A helical minibinder against a DUF4265 domain-containing protein

The target is a DUF4265 domain-containing protein from Burkholderiaceae. All structures and binding outcomes described here come from computer prediction, and none has been measured by experiment.

Target sequence: MSYEYSIRLDSGKHSADNVMSELRRGPIIVYEKDNCIALKDPKSLNTWAYDLRVFKVGENELLLEITNATNDLYESIRSALPSGYSITEVEDEDELSLAQIFRLI

Starting binder, 73 residues: SNERFRRAIALLIQIYIAFRQGASAEEIQSLVNQVVNEKSKMPPYQRRIILRLLMSLLKFIADKEAAEEEEQQ

Modelled complex:
Amino acid sequence: MSYEYSIRLDSGKHSADNVMSELRRGPIIVYEKDNCIALKDPKSLNTWAYDLRVFKVGENELLLEITNATNDLYESIRSALPSGYSITEVEDEDELSLAQIFRLI
Amino acid sequence: SNERFRRAIALLIQIYIAFRQGASAEEIQSLVNQVVNEKSKMPPYQRRIILRLLMSLLKFIADKEAAEEEEQQ
């Protein structure tokens, strides 16, 4: 079971390509394609192929699939995101913070 | 209007067909961009439906591409 979110970036400063590039430089990449990056926390004990995936869907929009949330994954995503974004849950469009979707608050 | 919603559904079908026919990542991304552009002009209810369908389709494509790479190795 996974949770799905839309991350919209403020236009004019940063693009989804910049976020994807920052994630590719991160230390916990399990799998990457042009428009999809999968991450897995190396401390995770599950046998899943990934803990989360990020999809580029537009110049200023990313989709985030979370199967397993950890503090290290939170920091990886937080470090890759610019200031000036919003997050909504795909299923009901509730606006949430990054800390909320990683279950930190 | 329903016309924009129907166009987005048709674009999603085009993405699936293009993927099955071996289209490039760039070609698929161009269609995805068109879905997002249409979605941005819809009322909230329709946007949610299109976004959920797009997410499901992208997850399907990613899973298939990962499986195909394993078979080729």

The binder lays its second and third helices across the target's strands. From helix 2, Val32 and Val36 rest on target Val57, and Gln29 hydrogen-bonds to target Asn35. From helix 3, Leu51, Met55, Leu58 and Ala62 cover a nonpolar patch formed by the target's Phe55, Leu63 and Val90. Salt bridges surround this patch: binder Lys39 pairs with target Glu61, Lys59 with target Glu4 and Glu65, Asp63 with target Arg53, and Glu69 with target Lys33. Mutations always refer to the binder. Each mutant is built on and compared with the reference, the best design so far, which is initially this one.

1. The pair R47E and E65K is predicted to reduce affinity. In helix 3, binder Arg47 has no lasting contact and Glu65 only grazes target Tyr31 and Lys33. The new Glu47 forms a salt bridge with target Arg8, while Lys65 pairs with target Asp34 and lies against Lys33. Binder Lys39, however, now sits near Arg8, and Gln29 stops packing on target Asn35. Crowding of positive charges may offset the new bridges. Neither mutation is kept.

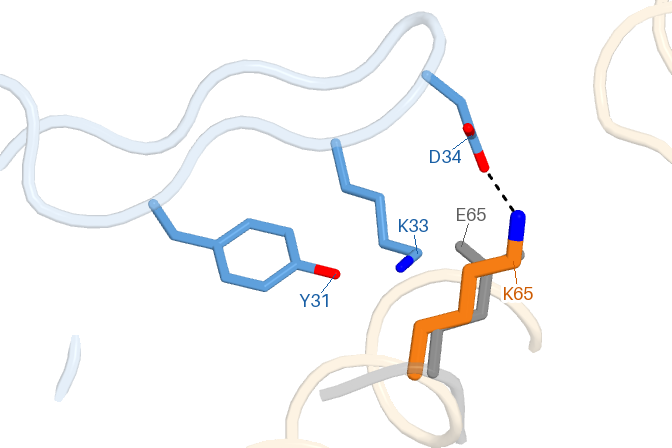
E65K beside target Tyr31, Lys33 and Asp34, with the old side chain in gray, the new one in orange and target residues in blue. Dashes in these pictures mark polar contacts in a single prediction; some don't hold up in repeat predictions, and the text doesn't count them.

2. Q29T with M55W yields a much looser predicted binder. Thr29 keeps the hydrogen bond to target Asn35 but lacks the packing that glutamine provides. Trp55 retains the methionine's partners and adds target Val90, yet binder Arg48 loses its packing on target Glu93, Arg52 on Val90 and Lys59 on Glu65. The bulky indole may displace its neighbours, though the shorter residue at 29 could equally be responsible. The reference stands.

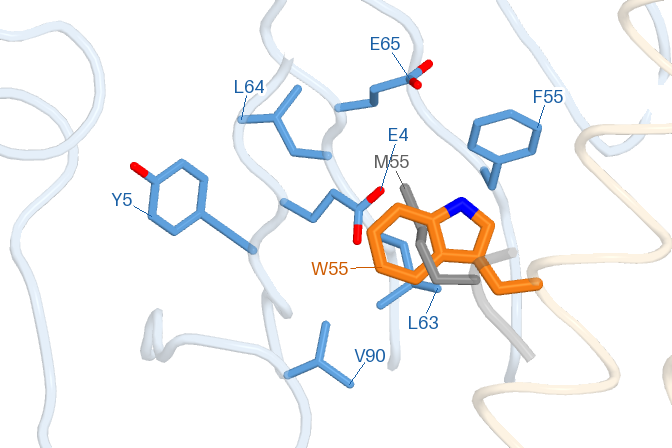
M55W among target Glu4, Phe55, Leu63, Glu65 and Val90.

3. With L51W, the binder is expected to bind worse. Leu51, in helix 3, sits on target Leu63 and Val90, and tryptophan extends that footprint to Val57 and Glu61. In exchange, binder Arg48 and Arg52 lose their packing on target Glu93 and Val90, and Gln29 shifts its packing from target Asn35 to Lys56. The site appears to accept the larger ring only by disturbing the surrounding fit, so leucine stays.

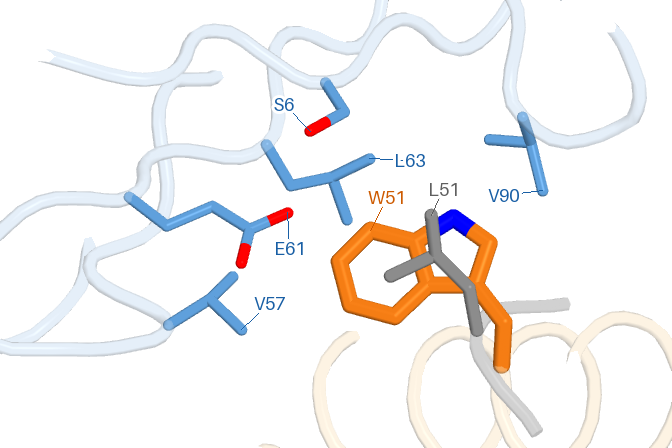
L51W near target Val57, Glu61, Leu63 and Val90.

4. For S40D with E65Q, predicted binding is up. Ser40 in helix 2 has no steady partner, whereas Asp40 forms a salt bridge with target Arg8, despite the nearby negative charge of target Glu61. Gln65 packs on target Lys33 and hydrogen-bonds to Asp34; a neutral amide plausibly suits a spot where opposite charges adjoin. Binder Arg47 also gains a bridge to target Glu93, although Lys39 comes close to Arg8. The two contributions cannot be separated, and both mutations enter the reference.

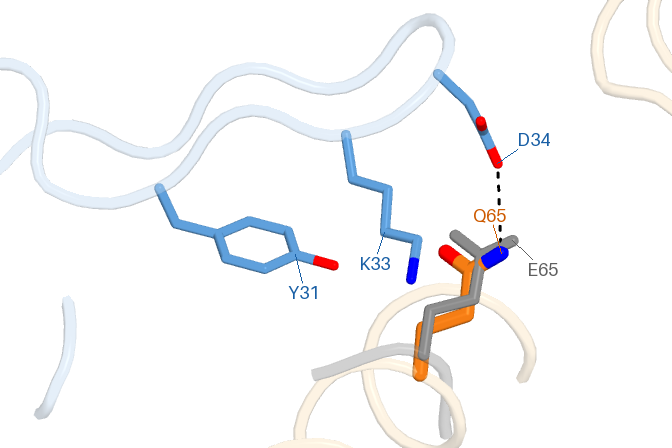
E65Q beside target Tyr31, Lys33 and Asp34.

5. When R52E and Q65H are made together, predicted binding falls steeply. In the reference, binder Arg52 lies on target Val90 and pairs with Glu91, while Gln65 engages target Lys33 and Asp34. The mutant cannot be placed on the target reliably, so its contacts are unknown. Repulsion is a reasonable suspect, since R52E would put a negative charge beside the target's acidic loop of Glu91, Asp92 and Glu93. Both mutations are dropped.

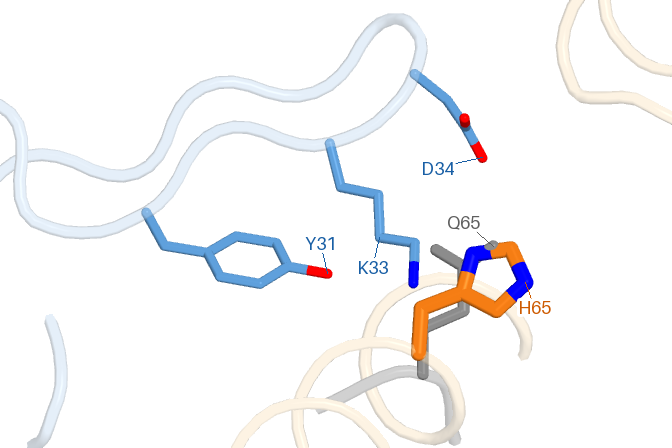
Q65H, overlaid on the reference pose, with target Tyr31, Lys33 and Asp34.

6. The combination of Q29V and K39D is predicted to be strongly affinity-reducing. Again no trustworthy bound arrangement emerges. In helix 2, valine cannot make Gln29's side-chain hydrogen bond to target Asn35. Aspartate at 39 would remove the positive charge near target Arg8, but would also turn a salt bridge with target Glu61 into a likely repulsion. Either loss could account for the result, and the reference is unchanged.

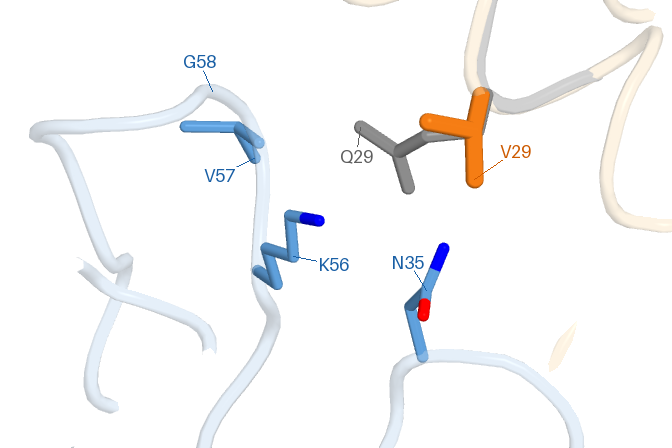
Q29V, overlaid on the reference pose, with target Asn35, Lys56, Val57 and Gly58.

7. M55F and E69D, applied together, give a tighter predicted binder. Binder Phe55 keeps the methionine's contacts with target Glu4, Phe55, Leu63 and Glu65, and adds Leu64 and Val90. Asp69 preserves the bridge to target Lys33 and gains a hydrogen bond to Tyr31, which now also bonds to the backbone of binder Gln65 and Ala66. Binder Lys59 gives up its bridge to target Glu65. The flat ring may fill the central patch better, and the shorter acid may let the end of helix 3 settle closer. Both are carried forward.

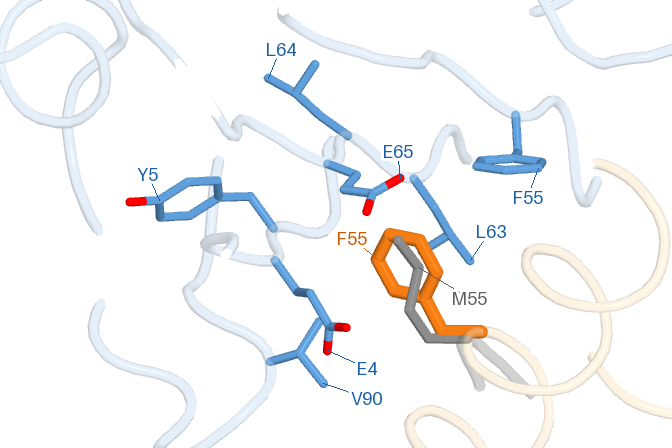
M55F among target Glu4, Phe55, Leu63, Leu64, Glu65 and Val90.

8. As for F60Y, the binder is predicted to bind about as well as before. Although position 60 lies in helix 3, neither phenylalanine nor tyrosine there makes lasting contact with the target. The added hydroxyl apparently has nothing to engage, and the reference retains Phe60.

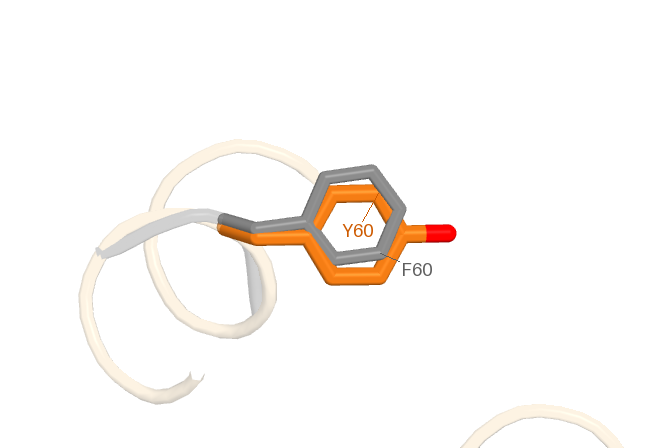
F60Y, with no target residue near enough to be drawn.

9. The prediction for Q65F is a large drop in binding. The ring still packs on target Lys33 but cannot replace the amide's hydrogen bond to Asp34. Target Tyr31 also loses its hydrogen bonds to binder Asp69 and to the backbone at 65 and 66. New packing of binder Leu54 on target Val57 does not compensate. This lone mutation suggests that glutamine supports a polar network which an aromatic ring disrupts, and Gln65 remains.

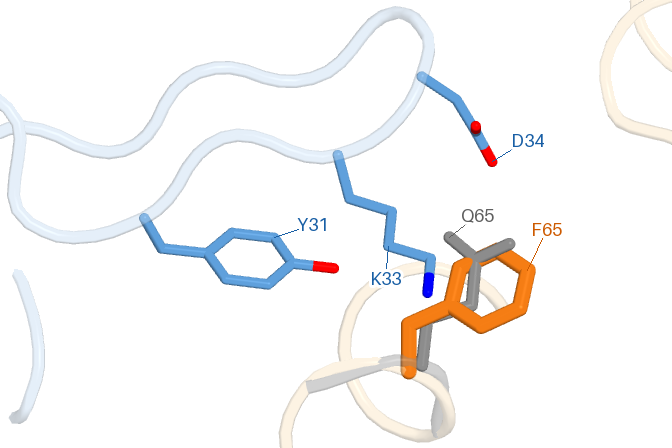
Q65F beside target Tyr31, Lys33 and Asp34.

10. If K59R and D69E are introduced, modelled binding goes down. Binder Arg59 bridges both target Glu4 and Glu65, where lysine bridges only Glu4. Glu69 still pairs with target Lys33 but loses the aspartate's contacts with Tyr31, and the binder's backbone bonds to that tyrosine disappear as well. The pattern is consistent with a preference for the shorter acid, although a cost from arginine cannot be excluded. Neither is retained.

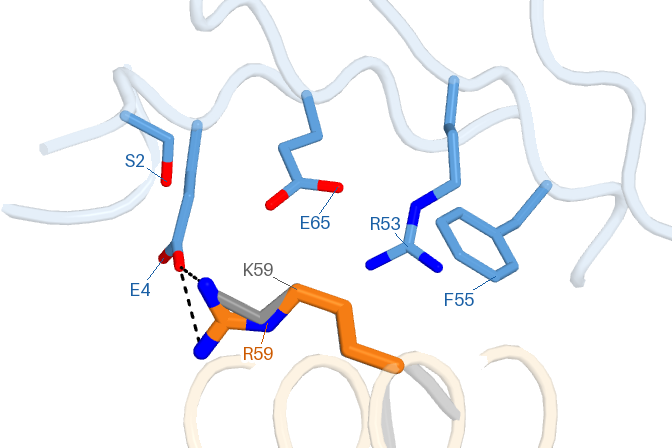
K59R near target Glu4, Arg53, Phe55 and Glu65.

11. R52H with F55L is predicted to weaken affinity greatly. His52 merely brushes target Glu4 and Val90, forfeiting the arginine's packing and its bridge to Glu91. Leu55 holds target Glu4, Phe55 and Leu63 but falls short of Leu64, Glu65 and Val90. Farther along helix 3, Gln65 loses its bond to target Asp34. Binder Lys59 regains its bridge to target Glu65, but the smaller side chains probably leave the centre underfilled. The reference is kept.

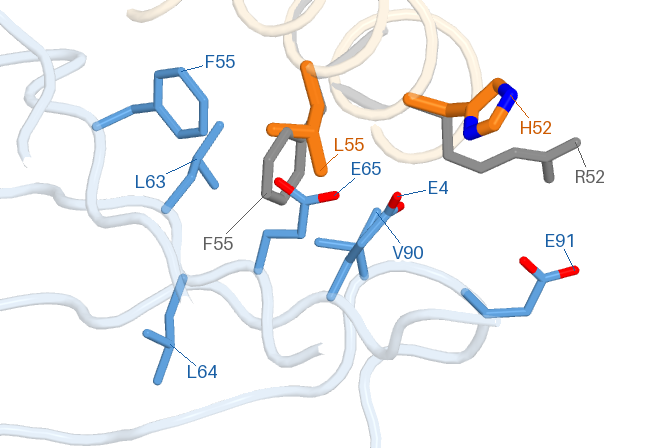
F55L and R52H with target Glu4, Phe55, Leu63, Val90 and Glu91.

12. V36S together with R47Y produces a looser binder in the model. Ser36 still touches target Val57, and both it and Tyr47 hydrogen-bond to target Glu61. Meanwhile, the salt bridges from binder Lys39 to Glu61 and from Arg47 to target Glu93 are gone. Binder Gln29 gains contacts with target Asn35 and Lys56, but exchanging charge pairs for neutral hydrogen bonds, with less nonpolar cover for Val57, seems a poor trade. The mutant is set aside.

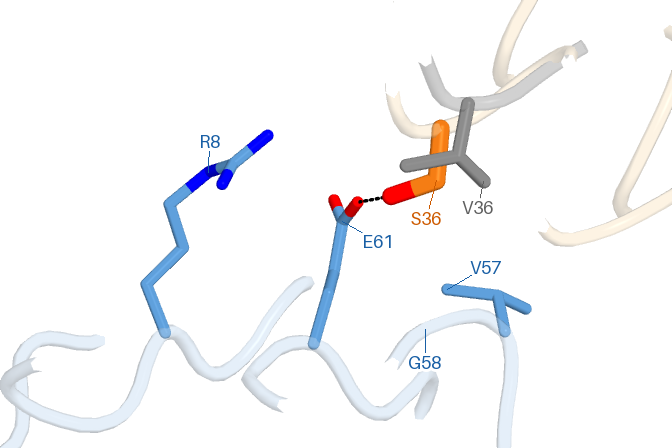
V36S near target Arg8, Val57, Gly58 and Glu61.

13. With R48Y and F55L, the binder ends up with far weaker predicted binding. Tyr48 packs on target Val90 and Glu91 in place of the arginine's salt bridge to Glu93, and binder Arg52 loses its own bridge to Glu91. Leu55 again covers less of the central patch, and Gln65 loses its bonds to target Tyr31 and Asp34. The recurrence casts suspicion on leucine, but both Leu55 mutants also remove an arginine facing the acidic loop. Neither mutation is adopted.

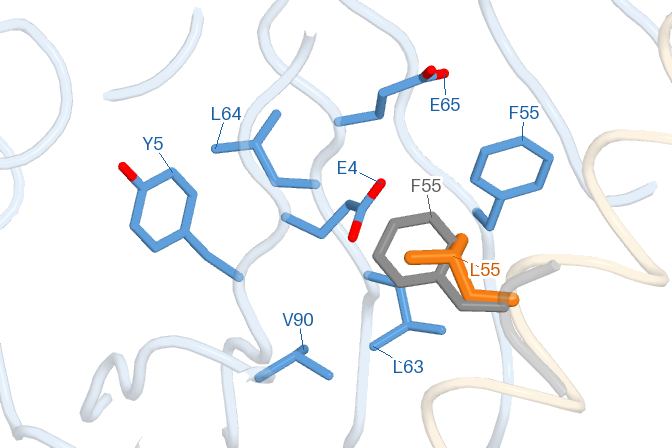
F55L among target Glu4, Phe55, Leu63, Leu64, Glu65 and Val90.

14. For N33E, the model indicates a rise in binding. Binder Asn33, in helix 2, only skims target Val57 and Gly58. The longer, charged glutamate forms a salt bridge with target Lys56 and packs on Gly58. One turn away, binder Gln29 now packs on target Asn35 and hydrogen-bonds to the backbone of Lys56. The gain belongs to this single mutation, probably because it secures helix 2 against the strand. Glu33 joins the reference.

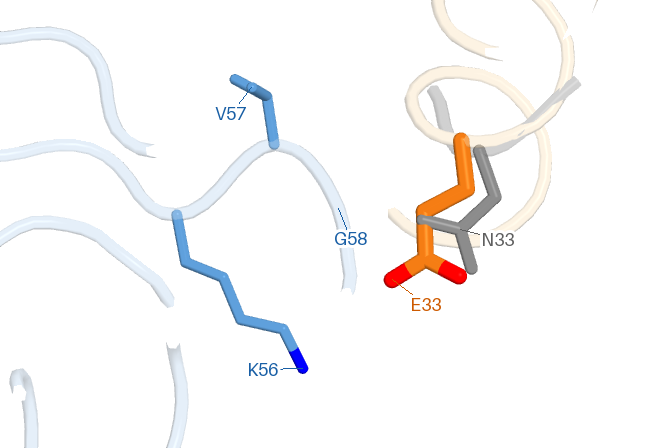
N33E beside target Lys56, Val57 and Gly58.

15. Making Q29T and R48L sends predicted binding sharply down. Thr29 keeps only the hydrogen bond to target Asn35, and binder Glu33 loses its hold on target Lys56 and Gly58. Leu48 packs on target Val90, but neither it nor binder Arg47 pairs with Glu93. Polar anchors on both helices thus vanish together, which likely outweighs the new nonpolar contact. Both mutations are discarded.

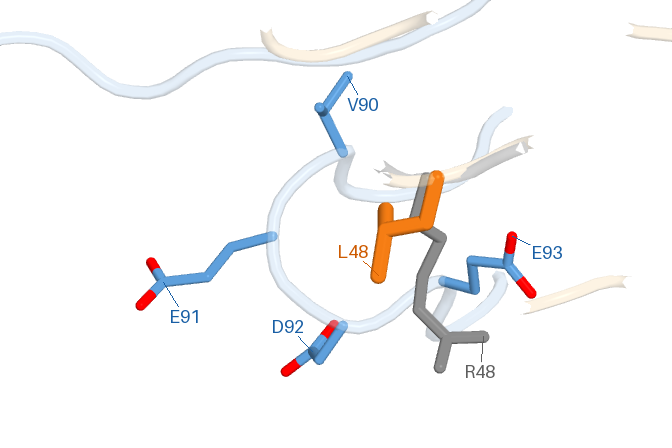
R48L near target Val90, Glu91, Asp92 and Glu93.

16. The pair V32W and V36W is expected to reduce affinity severely. Both tryptophans still touch target Val57, as the valines do, and Trp36 also reaches Ser6, Leu63 and Glu61, hydrogen-bonding to the last. Binder Glu33, however, loses its bridge to target Lys56, and Gln29 loses its backbone bond there and its packing on Asn35. The large rings probably prop helix 2 away from the strand, and the valines stay.

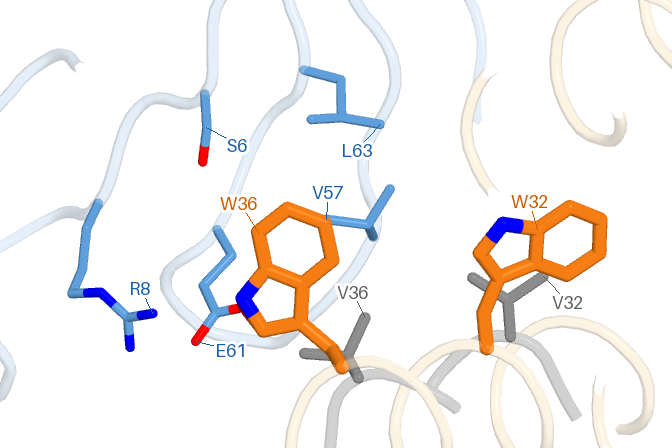
V32W and V36W with target Ser6, Arg8, Val57, Glu61 and Leu63.

The best design overall is mutant 14, which carries N33E, S40D, M55F, E65Q and E69D. It has a confidently modelled interface and is predicted to bind far better than the starting design.

Final sequence: SNERFRRAIALLIQIYIAFRQGASAEEIQSLVEQVVNEKDKMPPYQRRIILRLLFSLLKFIADKQAAEDEEQQ

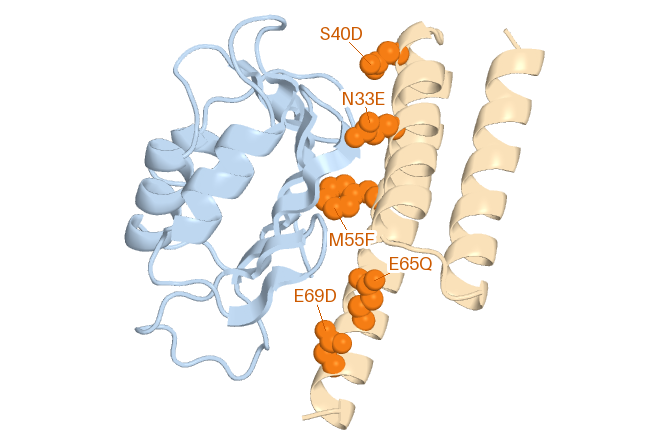
The final complex, with the target in pale blue, the binder in pale orange and side chains that differ from the start as orange spheres.

For this target, the predictions favor a closely fitted nonpolar centre: binder Phe55, Leu51 and Leu58 over the target's Phe55, Leu63 and Val90, with compact valines at 32 and 36 on target Val57. Around it they favor matched charges. Binder acids at 33, 40 and 69 meet target Lys56, Arg8 and Lys33, with the short aspartate at 69 also engaging Tyr31. Binder Lys39 and Lys59 meet target Glu61 and Glu4, and arginines at 47, 48 and 52 face the target's acidic loop. Glutamines at binder positions 29 and 65 supply hydrogen bonds to target Asn35 and Asp34.

The predictions disfavor tryptophan in the centre, a smaller side chain at 55, phenylalanine at 65, shortening of Gln29 and removal of the positive charges facing target acids. Of these, only L51W and Q65F are tested alone; the rest are inferred from paired mutations. In general, an added contact appears worthwhile only when the neighbouring ones largely survive it.